User: How can a nanobody grip a site where greasy and aromatic side chains on strands lie among polar and charged ones? The target is an alpha-L-iduronidase-like protein from Clupeocephala, possibly a single domain.

Target: MDLCQSHLMAQTLKAALPVPSVLLVHVCAQSKEVPDQVNGVRFITITKGQVLIIWKDHCIGTKCIKTYEVEFSKDETAFQRINQRETIFTYYTYSPESLEVSGYYRVRAVDYWGRNGEYSVTEKYSENW

Starting nanobody: QVQLQESGGGLVQAGGSLRLSCAASGSISSALLMGWYRQAPGKEREFVAAIFMDGRILYADSVKGRFTISRDNAKNTVYLQMNSLKPEDTAVYYCAVIGTGEDLSDYWGQGTQVTVSS

Here is the predicted structure of the unmutated complex.
């Protein structure tokens, strides 16, 4: 069952055509539902102090996603947004000046109307250097 | 199901060049990222290079300026051009294609040996 057929088309258009965000808003309509919960958060170690965070959003095209919000917490007591610019693909490279990347991560989708999806399940990354 | 076949590995003198290829059995144009990892004896697998869906390219610091990653979507193939090879580049190199297809599946190759002699 492929519930996210438009997700693949929208993602392909964004990758193949570096069009402005306003043009993308023109081709999508507001859904009655908030964005879906992001899932499948996982990590790829790039180097010391640099981690690639990737996740899944199978229905991205149907929800007109403006950005993903990626949050980090060292001990799960307080999460801080770590992606300061719009993130429209399902990855983010985190490279803080402190080099401290071990901790807990969560991701949510935000649509063009400011509505938030549920945060992903929190995932722990442990650097081994 | 996508199957990956690496080729181009071998024995080369320090300072030499090799070009690795990773041919996919199906389309890889929708992959979130495609890239190369390597594993030397007694070490954990480490990142080498990747191309993301939006065209952004990332290299490990140890290979930046010496290695070049590229892809040919018409041939379903990703390449790694390795120049100025050093003995510390000796490893098994693995191709990876991540987030492919409607289910965003990940695929890994079997690996190809690269040996750089001094």
């Amino acid at each position: 069952m492929d519930l996210c057929q438009s997700h693949l088309m929208a993602q392909t258009l964004k990758a193949a055509l570096p069009v402005p965000s306003v043009l993308l808003v023109h081709v999508c309509a507001q859904s009655k539902e908030v964005p879906d919960q992001v899932n499948g958060v996982r990590f790829i170690t790039i180097t010391k102090g640099q981690v690639l965070i990737i996740w899944k959003d199978h229905c991205i095209g149907t929800k007109c996603i403006k950005t993903y919000e990626v949050e980090f917490s060292k001990d799960e007591t307080a999460f801080q947004r770590i992606n300061q610019r719009e993130t429209i693909f399902t990855y983010y490279t985190y490279s803080p000046e402190s080099l401290e990347v071990s901790g807990y991560y969560r991701v949510r989708a935000v649509d063009y109307w400011g509505r938030n999806g549920e945060y992903s399940v929190t995932e722990k990354y442990s650097e081994n250097w | 199901q996508v199957q990956l076949q690496e080729s181009g590995g071998g024995l080369v003198q320090a300072g030499g060049s090799l070009r690795l290829s990773c041919a996919a059995s199906g389309s890889i144009s929708s992959a979130l990222l495609m890239g190369w990892y390597r594993q030397a004896p007694g070490k954990e697998r480490e990142f080498v290079a990747a191309i993301f869906m939006d065209g952004r390219i990332l290299y490990a610091d140890s290979v930046k300026g010496r290695f070049t990653i590229s892809r040919d979507n018409a041939k379903n193939t990703v390449y790694l051009q390795m120049n100025s090879l050093k003995p510390e580049d000796t490893a098994v190199y693995y191709c990876a294609v991540i987030g492919t297809g409607e289910d965003l599946s990940d695929y890994w190759g079997q690996g190809t040996q690269v040996t750089v002699s001094s």

Reply: It has to cover nonpolar surface without leaving buried polar groups unpartnered. All structures and outcomes here are computed, with each effect inferred by comparing modelled interfaces, and none is measured. Numbering runs sequentially along each chain.

User: The binder's Phe52, in CDR2, rests against target Leu52 and Tyr91. What does Phe52Ser do?

Reply: The mutant comes out behind the start in the prediction. Serine hydrogen-bonds to Tyr91 but loses target Leu52, and binder Asp61 meets Thr47 while binder Leu58 leaves Ile46. The new bond probably cannot repay the lost nonpolar contact.

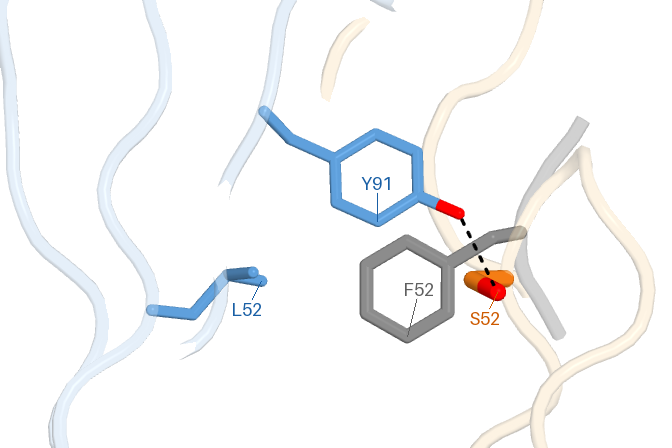
Phe52Ser beside target Leu52 and Tyr91, with the old side chain gray, the new one orange and target residues blue. These views use one predicted model apiece and draw its polar contacts as dashes; the description keeps to bonds found in a majority of the models.

User: Arg56, also in CDR2, only grazes target Tyr91. How about Arg56Ser?

Reply: It ranks about level with the start. Serine grazes Tyr91 too, suggesting that arginine contributes little here.

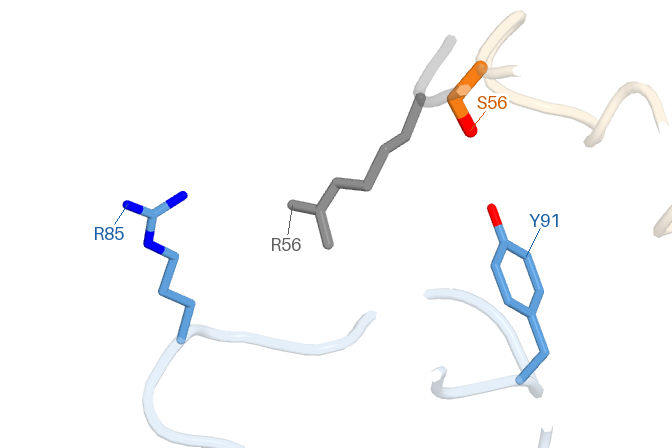
Arg56Ser with target Arg85 and Tyr91.

User: And Leu58Ile, where the CDR2 leucine lies against target Ile46?

Reply: Predicted binding is essentially unchanged. Isoleucine keeps the contact, so either shape seems to serve. The starting design remains the running best.

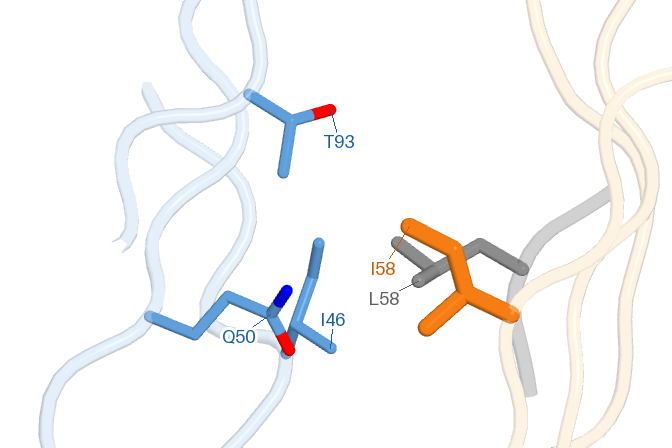
Leu58Ile with target Ile46, Gln50 and Thr93.

User: Asp106 in CDR3 forms a salt bridge with target Arg42. What happens with Asp106Gly?

Reply: This is expected to be a far weaker binder. No reliable pose emerges, so its contacts cannot be read, but losing the charge pair is a plausible cause.

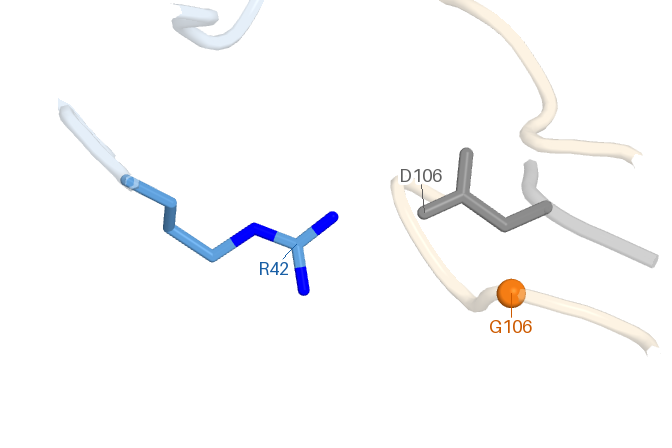
Asp106Gly with target Arg42.

User: CDR2's Asp54 touches target Phe89 and Tyr91, hydrogen-bonding to the latter. What about Asp54Met?

Reply: The mutant ranks lower. Methionine keeps Phe89 but loses Tyr91, probably because it cannot replace the carboxylate as a hydrogen-bond acceptor.

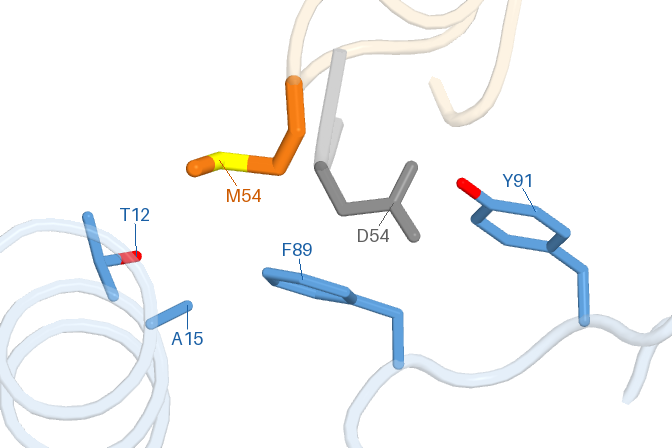
Asp54Met with target Thr12, Ala15, Phe89 and Tyr91.

User: Leu33 in CDR1 just brushes target Ile44 and Leu52. How does Leu33Trp fare?

Reply: It falls far behind in the prediction, with no dependable pose. The indole may be too bulky for the space.

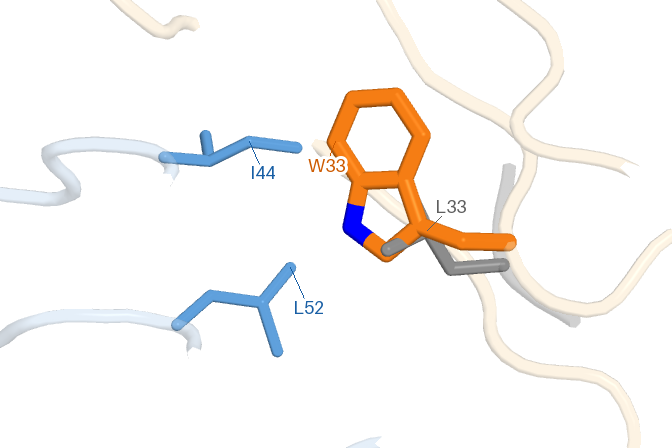
Leu33Trp with target Ile44 and Leu52.

User: Asp103 in CDR3 makes glancing contact with target Lys56. What does Asp103Thr give?

Reply: It is predicted to bind more tightly and becomes the running best. Threonine has no steady target contact, the pose shifts, and the binder's framework Tyr37 leaves Ile44. These contacts do not explain the gain.

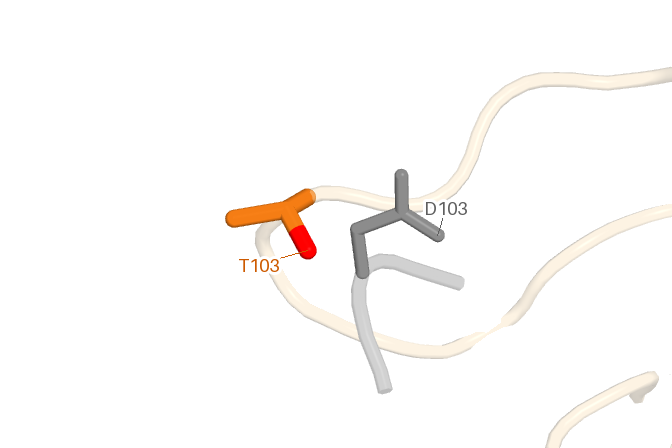
Asp103Thr, with the old binder laid onto the new pose and no target residue near enough to draw.

User: On that background, what about Phe52Leu, replacing the ring that meets target Leu52 and Tyr91?

Reply: The mutant comes out ahead in the prediction and is carried forward. Leucine keeps both partners, while binder Asp54 gains a backbone hydrogen bond with Tyr91 and framework Asp61 gains hydrogen bonds to Thr47. A smaller hydrophobe may let these neighbours settle closer.

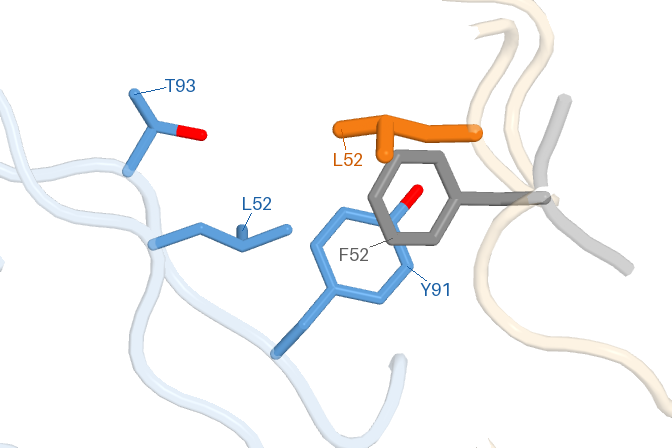
Phe52Leu with target Leu52, Tyr91 and Thr93.

User: With that leucine against target Leu52 and Tyr91, what does Leu52Gln do?

Reply: Predicted binding is much weaker. Glutamine trades both contacts for a hydrogen bond to Thr93. Binder Leu33 reaches target Leu52, but Asp61 loses Thr47. As with serine, a polar group seems ill suited to this patch.

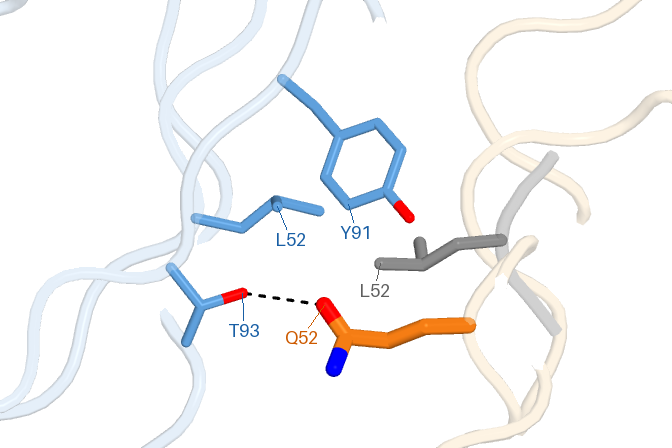
Leu52Gln with target Leu52, Tyr91 and Thr93.

User: Glu102 in CDR3 skims target Lys56, Asp57 and Cys59. How about Glu102Trp?

Reply: It ranks far below the running best. Tryptophan lies against target Asp2, Cys4 and Gln5, while binder Leu32 loses Ile54, and the backbone hydrogen bonds of binder Asp61 with Thr47 and Leu104 with Arg42 disappear. Accommodating the ring may pull the binder out of position.

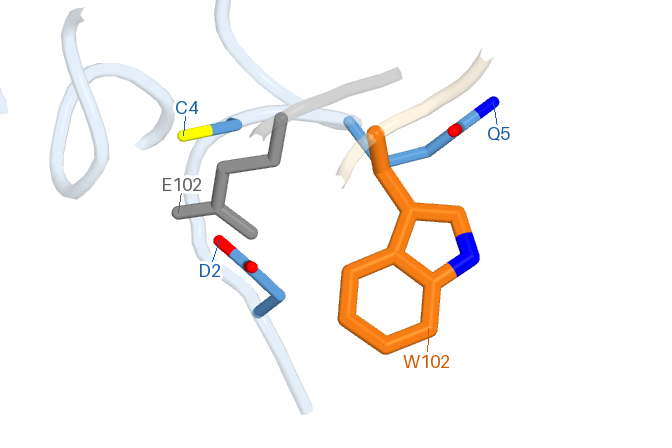
Glu102Trp with target Asp2, Cys4 and Gln5, the old binder laid onto the new pose.

User: And Glu102Arg, at the same lightly touching glutamate?

Reply: This too is expected to be a much weaker binder. Arginine reaches target Cys4, but binder Leu32 loses Tyr91 and Asp61 loses its backbone bond with Thr47. Both replacements add bulk and remove a negative charge near Lys56, and either change could be responsible.

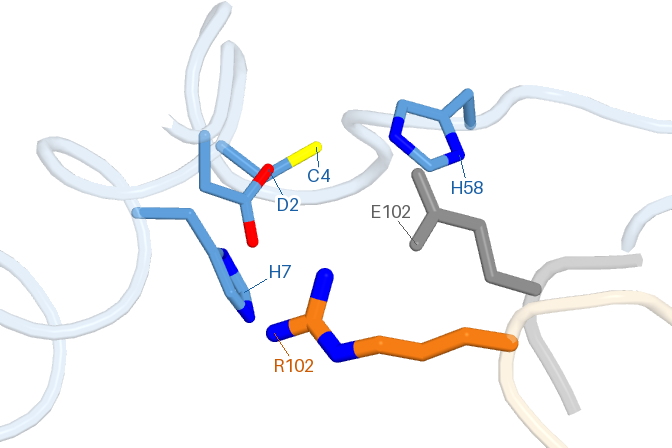
Glu102Arg with target Asp2, Cys4, His7 and His58, the old binder laid onto the new pose.

User: What about Leu52Ile, changing the shape of the side chain that meets target Leu52 and Tyr91?

Reply: The prediction puts it behind. Isoleucine keeps only Tyr91, and binder Asp54 and Asp61 lose their backbone bonds with the target. Branching next to the backbone apparently fits less well here.

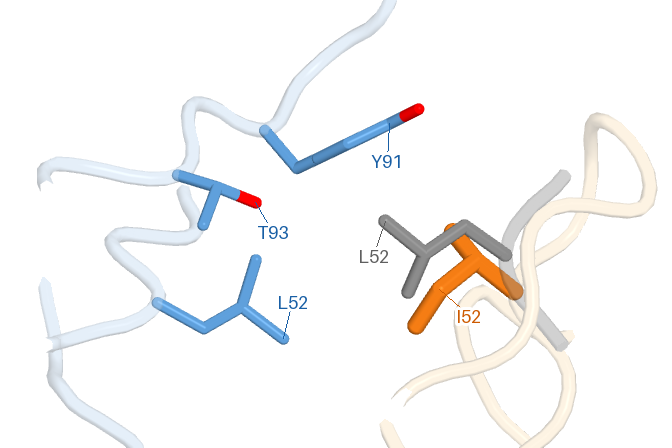
Leu52Ile with target Leu52, Tyr91 and Thr93.

User: In the running best, CDR1's Leu32 sits against target Ile54 and Tyr91. What does Leu32Ile do?

Reply: It ranks higher and becomes the running best. Isoleucine keeps both contacts, and binder Met53 now reaches Tyr91 as well, perhaps reflecting a snugger fit around that ring.

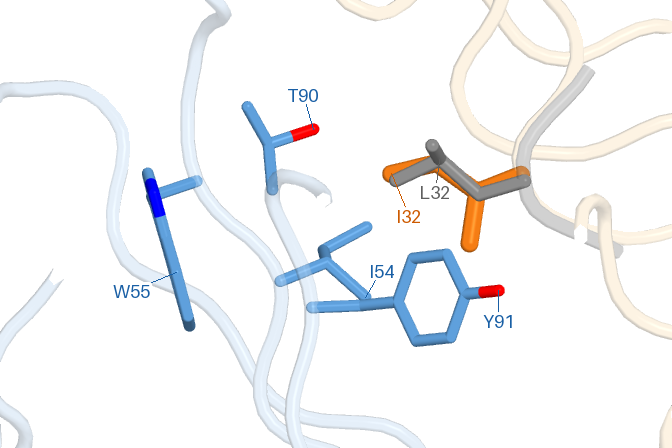
Leu32Ile with target Ile54, Trp55, Thr90 and Tyr91.

User: How does Asp106Asn fare, at the salt bridge with target Arg42?

Reply: It is predicted to bind far more weakly. Asparagine still hydrogen-bonds to Arg42, though binder Glu102 loses a contact it had picked up with Cys4. Since the shape is nearly the same, this result and the glycine one point to the charge.

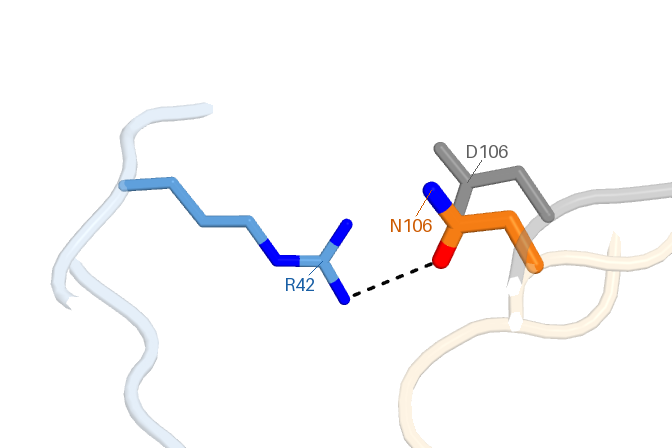
Asp106Asn with target Arg42.

User: Met53 in CDR2 lies across target Phe89 and Tyr91. What about Met53Arg?

Reply: The mutant comes out far behind in the prediction. Arginine keeps only Tyr91. Binder Ile32 and Leu33 reach target Leu52, and Tyr37 bonds to the Thr45 backbone. However, binder Leu52 leaves Tyr91, Asp54 leaves Phe89, and Asp61 loses its backbone bond with Thr47. A charged group here probably unsettles the packing around the rings.

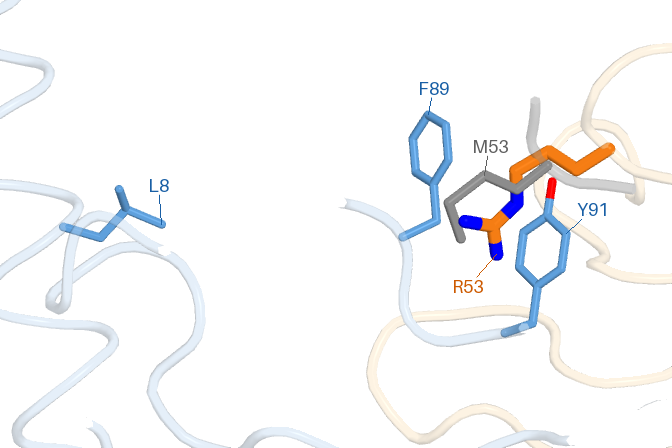
Met53Arg with target Leu8, Phe89 and Tyr91.

User: Ile98 in CDR3 rests on target Ile44. What happens with Ile98Thr?

Reply: It ranks about the same and is not kept. Threonine only brushes Arg42, Ile44 and Ile54, and binder Asp61 loses a hydrogen bond to Thr47. New contacts may compensate: binder Leu52 with target Leu52, Leu58 with Thr93, and a backbone hydrogen bond from Gly101 to Asp57.

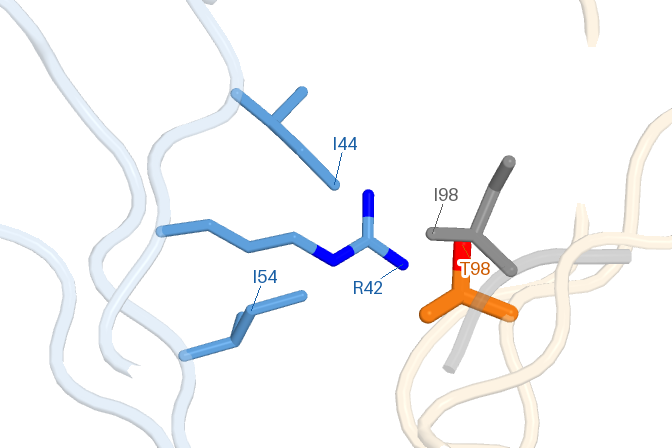
Ile98Thr with target Arg42, Ile44 and Ile54.

User: Which design is best overall?

Reply: The one carrying Asp103Thr, Phe52Leu and Leu32Ile. It ranks far above the start, and its interface is predicted with confidence.

Final nanobody: QVQLQESGGGLVQAGGSLRLSCAASGSISSAILMGWYRQAPGKEREFVAAILMDGRILYADSVKGRFTISRDNAKNTVYLQMNSLKPEDTAVYYCAVIGTGETLSDYWGQGTQVTVSS

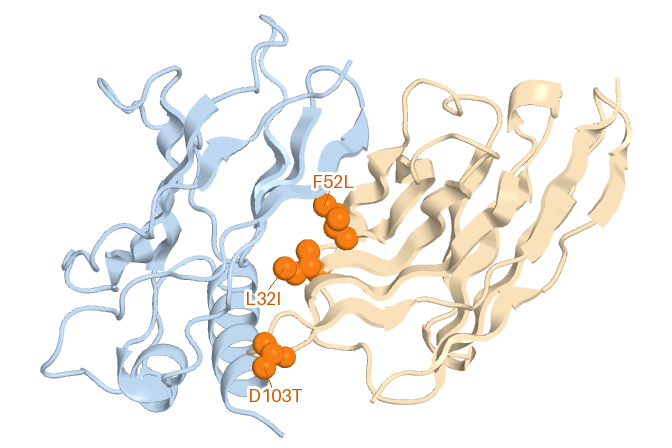
The whole final complex, with the target pale blue, the binder pale orange and side chains that differ from the start as orange spheres.

User: So what does this target want from a binder?

Reply: The predictions favor close nonpolar packing around target Tyr91, Phe89 and Ile54, supplied by binder Ile32, Leu52 and Met53. They also favor aspartate at binder position 54 to hydrogen-bond with Tyr91, and a negative charge at 106 for Arg42. Binder Phe47 and Leu58 cover Ile46, Asp61 bonds to Thr47, and Leu104 meets Arg42, Trp55 and Lys56.

Threonine is favored over aspartate at binder position 103, for unclear reasons, while 56, 58 and 98 tolerate the substitutions tried. The predictions argue against polar residues or isoleucine at 52, arginine at 53, methionine at 54, tryptophan at 33, tryptophan or arginine at 102, and losing the charge at 106.